# Nanobody variants against an Activator of Hsp90 ATPase homologue

The target was the Activator of Hsp90 ATPase homologue 1/2-like C-terminal domain-containing protein from Actinomycetes.

Target sequence: MIRTGKLSVALPPKEAFRLFTPLGEREWVDHWEPHFPDPVEDDSAPGTVFQTTGHGGTTTWVVVDREPGRRVRYARIAQGTAGTVEVVLDEAEGGSEVTVTYELTALTEDARPELAGFAEHYPEFLREWHDAIARIT

Starting nanobody, numbered sequentially along the chain: QVQLQESGGGLVQAGGSLRLSCTTSGFTDVLNLMSWFRQAPGEEREFVGRIEIDSDTTRYADSVKGRFTISRDNAKNTFYLQMNSLKTEDTAVYYCAAFSFRYLESYWGQGTQVTVSS

The predicted pose of the binder on its target:
């Protein structure tokens, strides 16, 4: 499964980039509490590992690649799915145009119909990102 | 935490009807999909049907289309599986499972037994 979509952010890329870092997502993602097994000074440096706990399980994240102020890519591993999440920021009138790509593989047969449902609703998923960010910018 | 509890299972004669309930609690605002699955002894768990919480759009496995219906009561935080024209092949443990797009997580109930006798 691969889905790409775009949203607008009312900040220039250098300022908006922080919103898509592990610690920065705490500002707009409800119940987002990244845990770093090793202490970190730069939470989005390539190779950084962190974990988040939702309401039923643990997700492991690895920062795969980063271009500061422009792009960040994460590996995302959970019990039922694994893959990558990429955020790319471009300058746009009024701030930034943010391109978000989820590429995920179902690891279990039970996860297949749920991942298909997520893929069908990807535009609504990104609209929720836009709205949550807009409330704090 | 999101918690799910199934109820309403039991013994029913072939051709009969039964309604299962799935009550949700906890942080239910994060839920986007509610699905029913079933598993007979010695078999893999199979998809039965799904309702999309925002739109009430439903989808069903071919084996149950026209016989099973998913509905909900938002005031009770409860989803229903109405099972009509039951067959002995419908005998299984039935599970409800909720899915959150925000967390990409599934939350499962413990299951309820449905037994269809001839």
């Amino acid at each position: 499964m691969i889905r790409t979509g775009k949203l607008s952010v009312a900040l220039p890329p250098k300022e908006a980039f922080r919103l898509f870092t592990p610690l920065g997502e705490r500002e707009w993602v409800d119940h987002w509490e990244p845990h770093f097994p090793d202490p970190v000074e730069d939470d989005s440096a390539p190779g950084t590992v962190f974990q988040t706990t939702g309401h039923g399980g643990t997700t492991t994240w690895v920062v795969v690649d980063r271009e500061p102020g422009r792009r960040v890519r994460y590996a995302r591993i959970a019990q039922g799915t694994a893959g990558t999440v990429e955020v790319v920021l471009d300058e746009a009138e009024g701030g930034s145009e943010v391109t978000v790509t989820y590429e995920l593989t179902a690891l279990t047969e039970d996860a297949r119909p749920e991942l298909a449902g997520f893929a069908e609703h990807y535009p609504e998923f990104l609209r929720e990102w836009h709205d949550a960010i807009a409330r704090i910018t | 935490q999101v918690q799910l509890q199934e109820s309403g299972g039991g013994l029913v004669q072939a051709g009969g009807s039964l309604r299962l309930s799935c009550t949700t609690s906890g942080f239910t605002d994060v839920l986007n999909l509610m699905s029913w699955f079933r598993q007979a002894p010695g078999e893999e768990r199979e998809f039965v049907g799904r309702i999309e919480i925002d739109s009430d759009t439903t989808r069903y496995a071919d084996s149950v289309k026209g016989r099973f219906t998913i509905s909900r009561d938002n005031a009770k935080n409860t989803f229903y599986l109405q099972m009509n024209s039951l067959k002995t092949e419908d005998t299984a443990v039935y599970y409800c499972a909720a899915f959150s797009f925000r967390y990409l997580e599934s939350y499962w109930g413990q299951g309820t037994q449905v037994t269809v006798s001839s």

All structures and outcomes here were computed rather than measured, and real binding may differ.

## Leucine in place of Val30 and Phe99

The starting design served as the first reference. This variant put leucine in place of both Val30 in CDR1, which grazed target His55, and Phe99 in CDR3, which rested against target Glu114. It ranked worse and was set aside. The nanobody could not be placed reliably on the target, and the loss could not be assigned to either replacement.

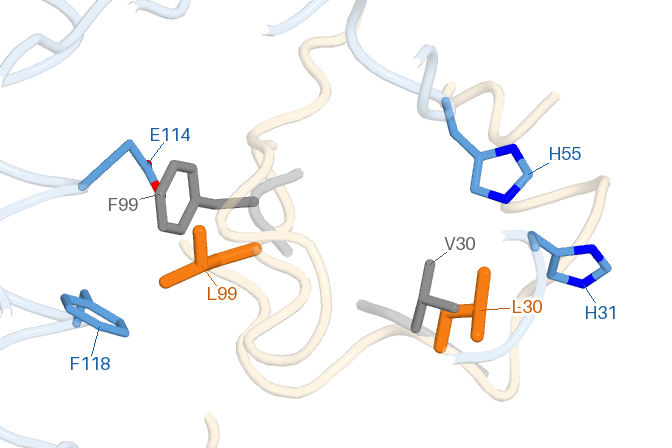
Leucine in place of Val30 and Phe99, with old side chains gray, new ones orange, and target His31, His55, Glu114 and Phe118 blue. Here and below, any dashes link polar atoms that lie close in one sampled model; the text goes by what most predictions agree on, which may be fewer bonds.

## Tyrosine in place of Phe101

Tyrosine replaced Phe101, a CDR3 residue that lay against Phe118 and His121 in a helical part of the target. Computed binding went up, and the variant became the reference. Tyr101 kept both contacts and also reached target Gly117. The binder's first two residues gained hydrogen bonds to the target backbone at Gly56 and His55, while its Arg50 lost a salt bridge to target Glu120. A ring with a polar tip may have suited this partly polar surface, although no hydrogen bond from the hydroxyl to the target appeared.

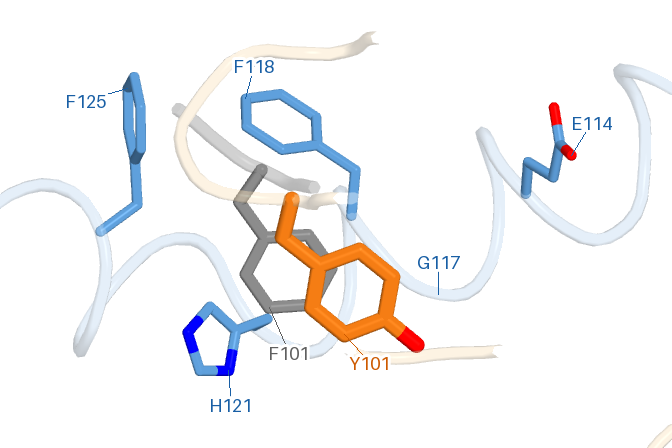
Tyrosine in place of Phe101, with target Gly117, Phe118 and His121.

## Serine in place of Tyr107

Tyr107 in CDR3, which leaned on His55 in a target loop, was changed to serine. The modelled interface deteriorated sharply, so tyrosine stayed. Ser107 still touched His55 and hydrogen-bonded to its backbone, but binder Val2 lost its hydrogen bond to that histidine and Phe27 lost its packing there. The large ring probably supported this cluster in a way that a small polar group could not.

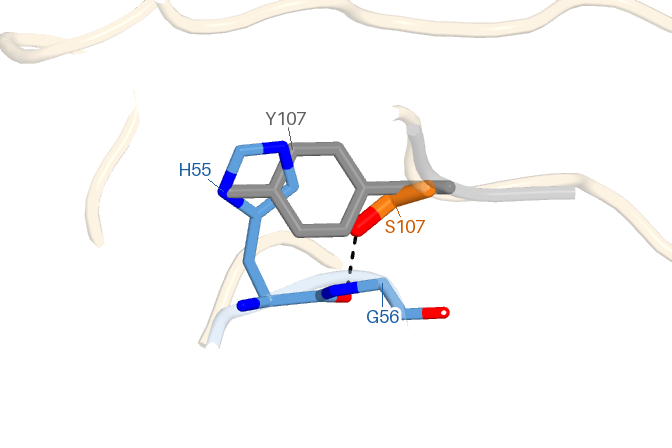
Serine in place of Tyr107, with target His55 and Gly56.

## Asparagine in place of Ser106

Asparagine went in for Ser106, a CDR3 residue hydrogen-bonded to target Glu114. This variant ranked better and was carried forward with Tyr101. Asn106 bonded to the same glutamate, so the contacts alone did not explain the gain. The longer amide may have met the carboxylate at a better distance or angle.

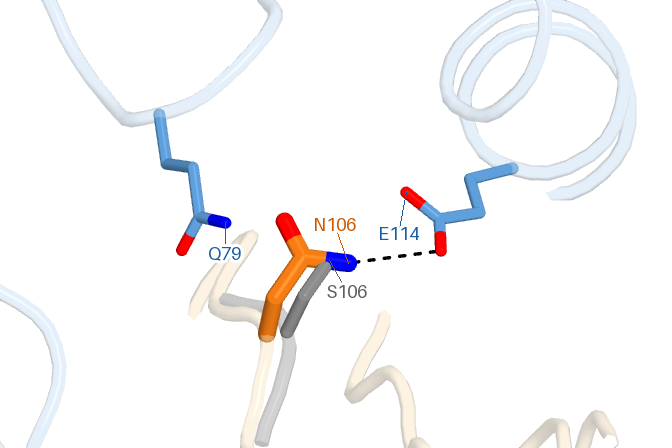
Asparagine in place of Ser106, with target Gln79 and Glu114.

## Aspartate in place of Glu105

Aspartate replaced Glu105 in CDR3, which hydrogen-bonded to the backbone of target His55. Computed binding went down, and the reference stood. Asp105 only skimmed target His55, Gly56 and Gly57, without the hydrogen bond. Since the charge was unchanged, the likely cause was reach: aspartate is shorter by one methylene group.

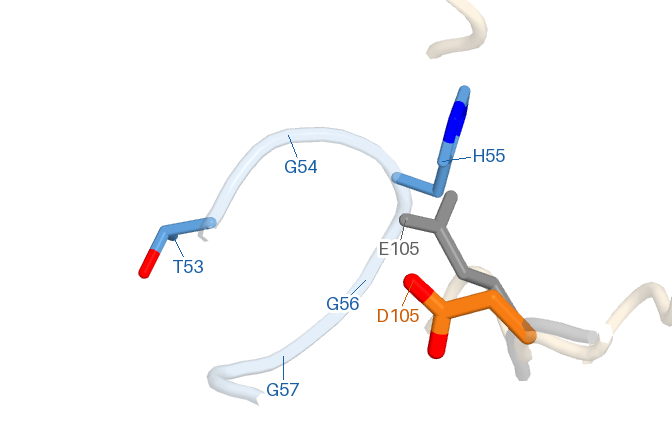
Aspartate in place of Glu105, with target residues Thr53 to Gly57.

## Histidine in place of Leu33 and valine in place of Tyr101

Histidine replaced Leu33 in CDR1, which touched target Glu114, and valine replaced Tyr101, which covered target Gly117, Phe118 and His121. The pair ranked far worse and was dropped. No dependable arrangement of the complex emerged. A short, branched valine probably could not span the surface that the ring had covered, but the histidine may also have contributed.

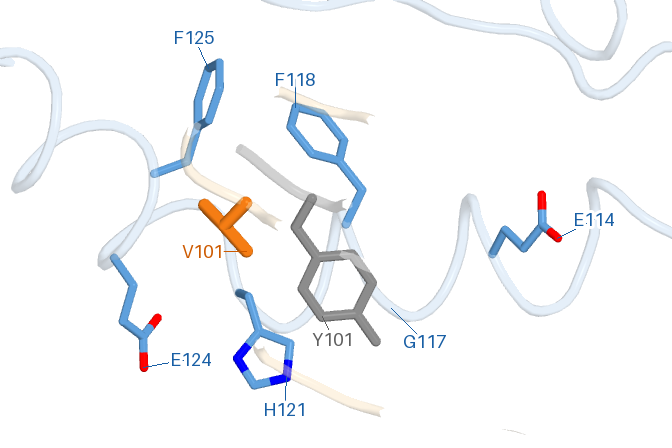
Valine in place of Tyr101, with target Gly117, Phe118, His121 and Phe125.

## Glutamine in place of Tyr101

Glutamine was put in place of Tyr101, removing the ring that met target Gly117, Phe118 and His121. Computed binding fell steeply, and Tyr101 was retained. The nanobody's position was too uncertain for contacts to be read. As a single replacement, this suggested that a flexible polar side chain could not stand in for a flat aromatic one here.

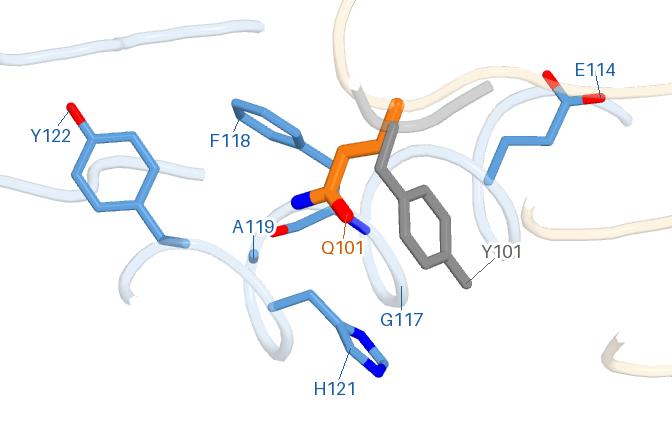
Glutamine in place of Tyr101, laid onto the earlier design's pose, with target Gly117, Phe118 and His121.

## Phenylalanine in place of Tyr103 and aspartate in place of Glu105

This variant combined phenylalanine in place of Tyr103 with aspartate in place of Glu105. Tyr103 had rested on target His55 and bonded through its own backbone to target Arg76, while Glu105 had bonded to the His55 backbone. The modelled interface deteriorated greatly, and neither replacement was kept.

The nanobody shifted. Phe103 held the backbone bond but left His55, and Asp105 lay against target Gly56 without the former hydrogen bond. The loss exceeded that from aspartate alone, perhaps because neighbouring holds on the same loop were loosened together.

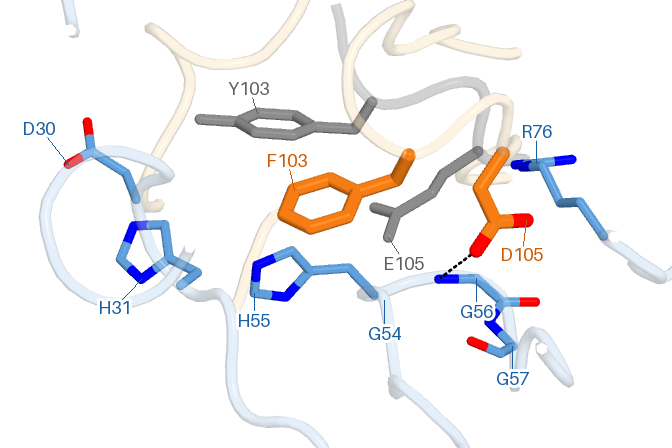
Phenylalanine in place of Tyr103 and aspartate in place of Glu105, with target Asp30, His55, Gly56 and Arg76.

## Methionine in place of Tyr101 and phenylalanine in place of Leu104

Methionine replaced Tyr101, which sat on target Gly117, Phe118 and His121. Phenylalanine replaced binder Leu104, which nestled against target Arg76, Tyr102 and Phe118 and made a backbone hydrogen bond to that arginine. The variant ranked far worse, leaving the reference as it was. No trustworthy placement was found. Losing the ring at 101, crowding at 104, or both could have been responsible.

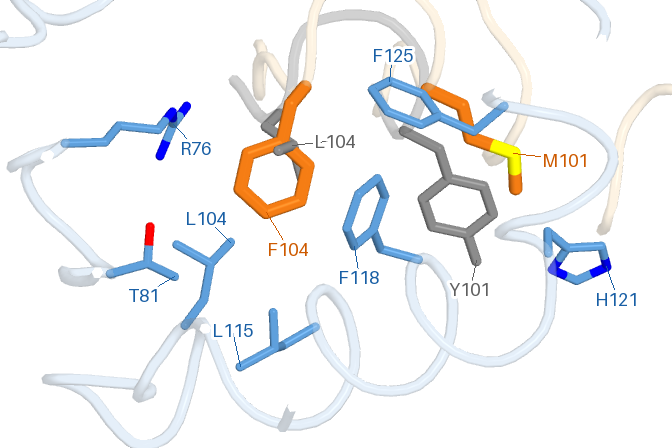
Methionine in place of Tyr101 and phenylalanine in place of binder Leu104, with target Arg76, Phe118 and His121.

## Phenylalanine in place of Tyr103

Phenylalanine alone replaced Tyr103, the CDR3 residue that touched target His55 and bonded through its backbone to target Arg76. Computed binding went down, so the tyrosine remained. Phe103 preserved the backbone bond but lay against target Asp30 instead of His55. The hydroxyl may have helped orient the ring between these polar loops. The loss was milder than with Asp105 added, consistent with both replacements contributing to that earlier result.

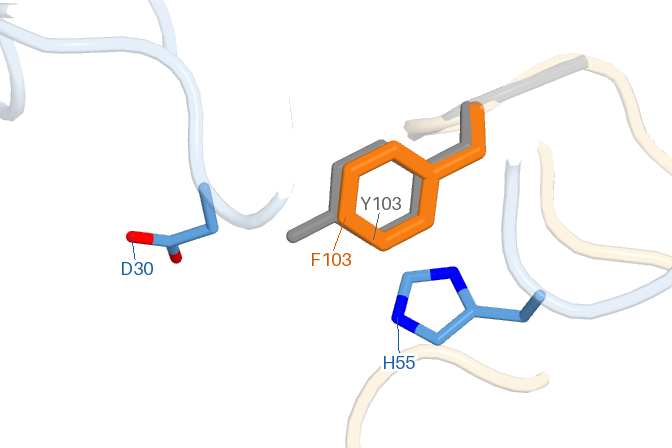
Phenylalanine in place of Tyr103, with target Asp30 and His55.

## Phenylalanine in place of Tyr101

With Asn106 now present, phenylalanine was restored in place of Tyr101, which contacted target Gly117, Phe118 and His121. The variant ranked far worse and was discarded. Phe101 touched the same residues, but the nanobody moved: its Arg102 lost a salt bridge to target Glu128, and its Glu52 came near the like-charged target Glu120. The hydroxyl therefore seemed to influence how the whole binder sat, more than which residues the ring touched.

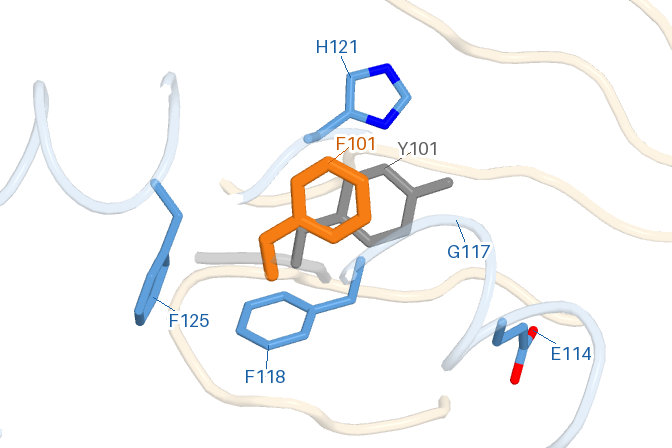
Phenylalanine in place of Tyr101, with target Gly117, Phe118 and His121.

## Lysine in place of Leu104

Lysine replaced binder Leu104, which fitted against target Arg76, Tyr102 and Phe118. Computed binding dropped sharply, and leucine was kept. The prediction gave no reliable binding geometry. A positive charge was probably costly to bury among aromatic rings, especially beside an arginine.

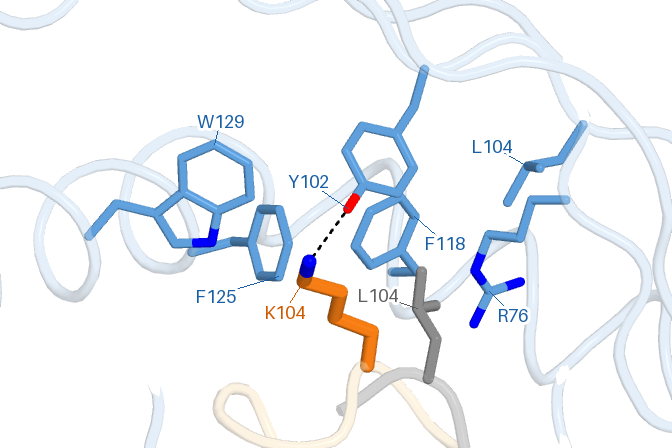
Lysine in place of binder Leu104, with target Arg76, Tyr102, Phe118 and Trp129.

## Isoleucine in place of Leu33 and histidine in place of Phe99

Isoleucine replaced Leu33 and histidine replaced Phe99, where both old side chains had pressed against target Glu114. The modelled interface improved, and this variant became the reference.

The nanobody settled differently, with Ile33 against target His121 and His99 just brushing it. Framework Phe37 moved from target Asp110 to Pro113, and binder Glu44 met target Glu109 despite their like charges. Taking hydrophobic side chains away from the acidic Glu114 may have helped, as may the new seating, but neither replacement could be credited separately.

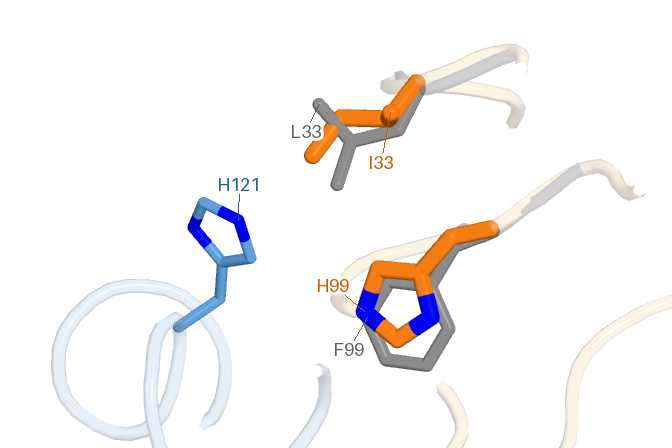
Isoleucine in place of Leu33 and histidine in place of Phe99, with target His121 and the old binder laid onto the new pose.

## Isoleucine in place of Leu104

Isoleucine went in for binder Leu104, which lay against target Phe118 in the new reference. The variant ranked far worse and was not adopted. Ile104 touched target Arg76 and Phe118, but the binder shifted, its Ile33 moving from target His121 to Glu128 and its Phe37 leaving target Pro113. The two side chains are isomers, so shape was the likely cause: branching next to the backbone may have altered the fit of CDR3.

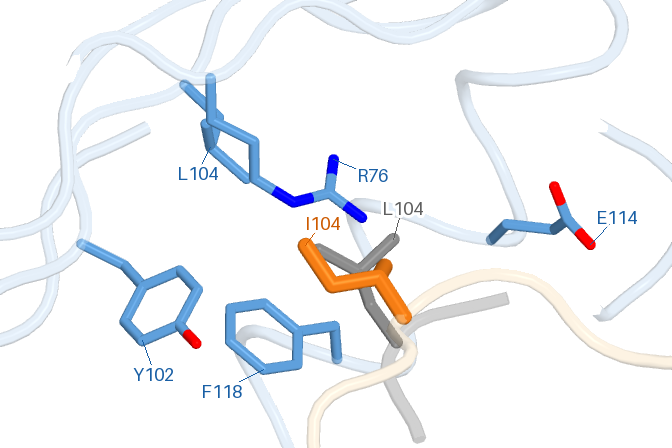
Isoleucine in place of binder Leu104, with target Arg76, Tyr102 and Phe118.

## Serine in place of Tyr107, alongside Ile33 and His99

Serine again replaced Tyr107, which by now both rested on target His55 and hydrogen-bonded to it. Computed binding went down steeply, and the reference was unchanged. This time the nanobody had no well-defined position on the target. Large losses in two backgrounds suggested that the His55 loop needed the tyrosine's bulk and reach.

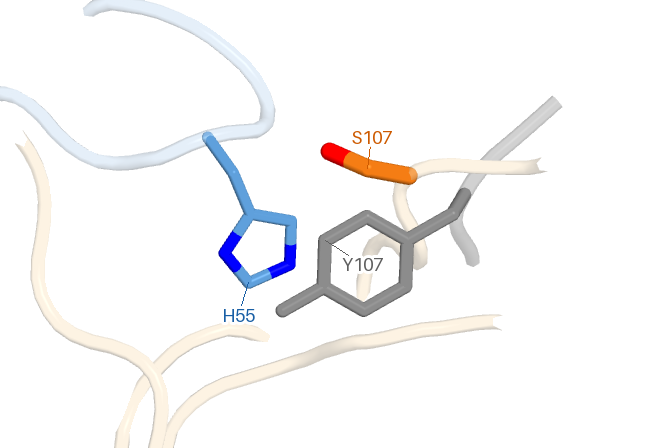
Serine in place of Tyr107, with target His55.

## Leucine in place of Arg50

Leucine replaced Arg50 in CDR2, which formed a salt bridge with target Glu120. The modelled interface deteriorated severely, so arginine stayed. The complex was too uncertain to show new contacts. Leucine has neither the charge nor the length for that bridge, and probably suited this acidic patch poorly.

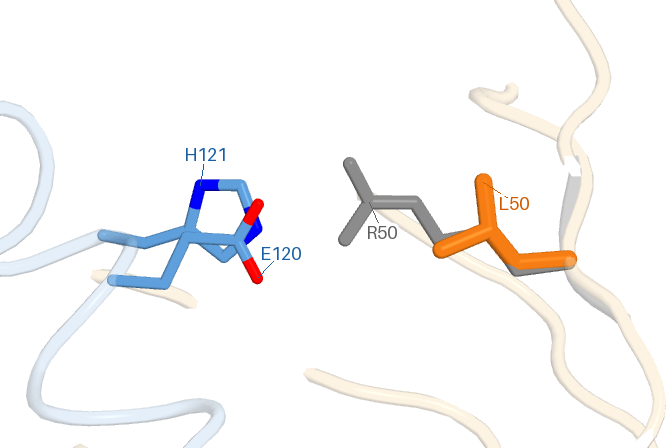
Leucine in place of Arg50, laid onto the earlier design's pose, with target Glu120 and His121.

## The final design and what the predictions favored

The best design carried isoleucine in place of Leu33, histidine in place of Phe99, tyrosine in place of Phe101 and asparagine in place of Ser106. It ranked far better than the start, and its interface was predicted with confidence.

Final nanobody: QVQLQESGGGLVQAGGSLRLSCTTSGFTDVLNIMSWFRQAPGEEREFVGRIEIDSDTTRYADSVKGRFTISRDNAKNTFYLQMNSLKTEDTAVYYCAAHSYRYLENYWGQGTQVTVSS

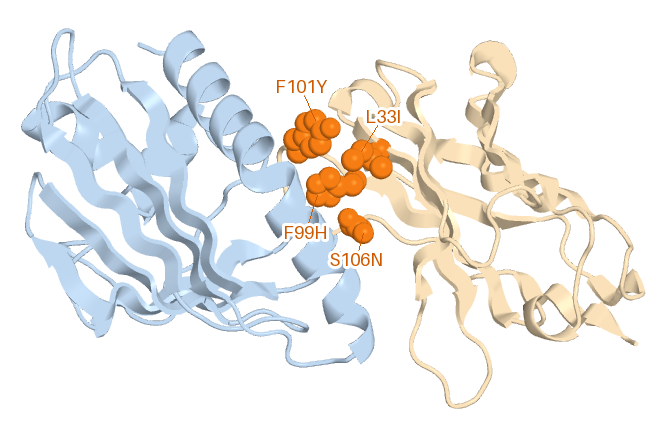
The whole final complex, with the target pale blue, the binder pale orange, and side chains that differ from the start as orange spheres.

CDR3 carried most of the modelled interface. Against the target's helical surface, the predictions favored tyrosine at binder position 101, beside target His121 and Glu124, and leucine at 104, against target Phe118. Asparagine was preferred to serine at 106, next to target Glu114. Around the target's His55 loop, they favored tyrosines at binder positions 103 and 107 and glutamate at 105, which in the final model also formed a salt bridge with target Arg76. Binder Ile33 and His99 were favored as a pair.

The target's acidic residues were met by binder arginines: Arg50 and Arg59 paired with Glu120, Arg45 with Asp110, and Arg102 with Asp30 and Glu128. Of these arginines, only Arg50 was tested by replacement.

The predictions argued against removing the hydroxyl at binder position 101 or 103, losing the ring at 101 or 107, shortening the acid at 105, and putting leucine at 50. Position 104 appeared to need a particular hydrophobic shape, since both charged lysine and the closely related isoleucine ranked far worse than leucine.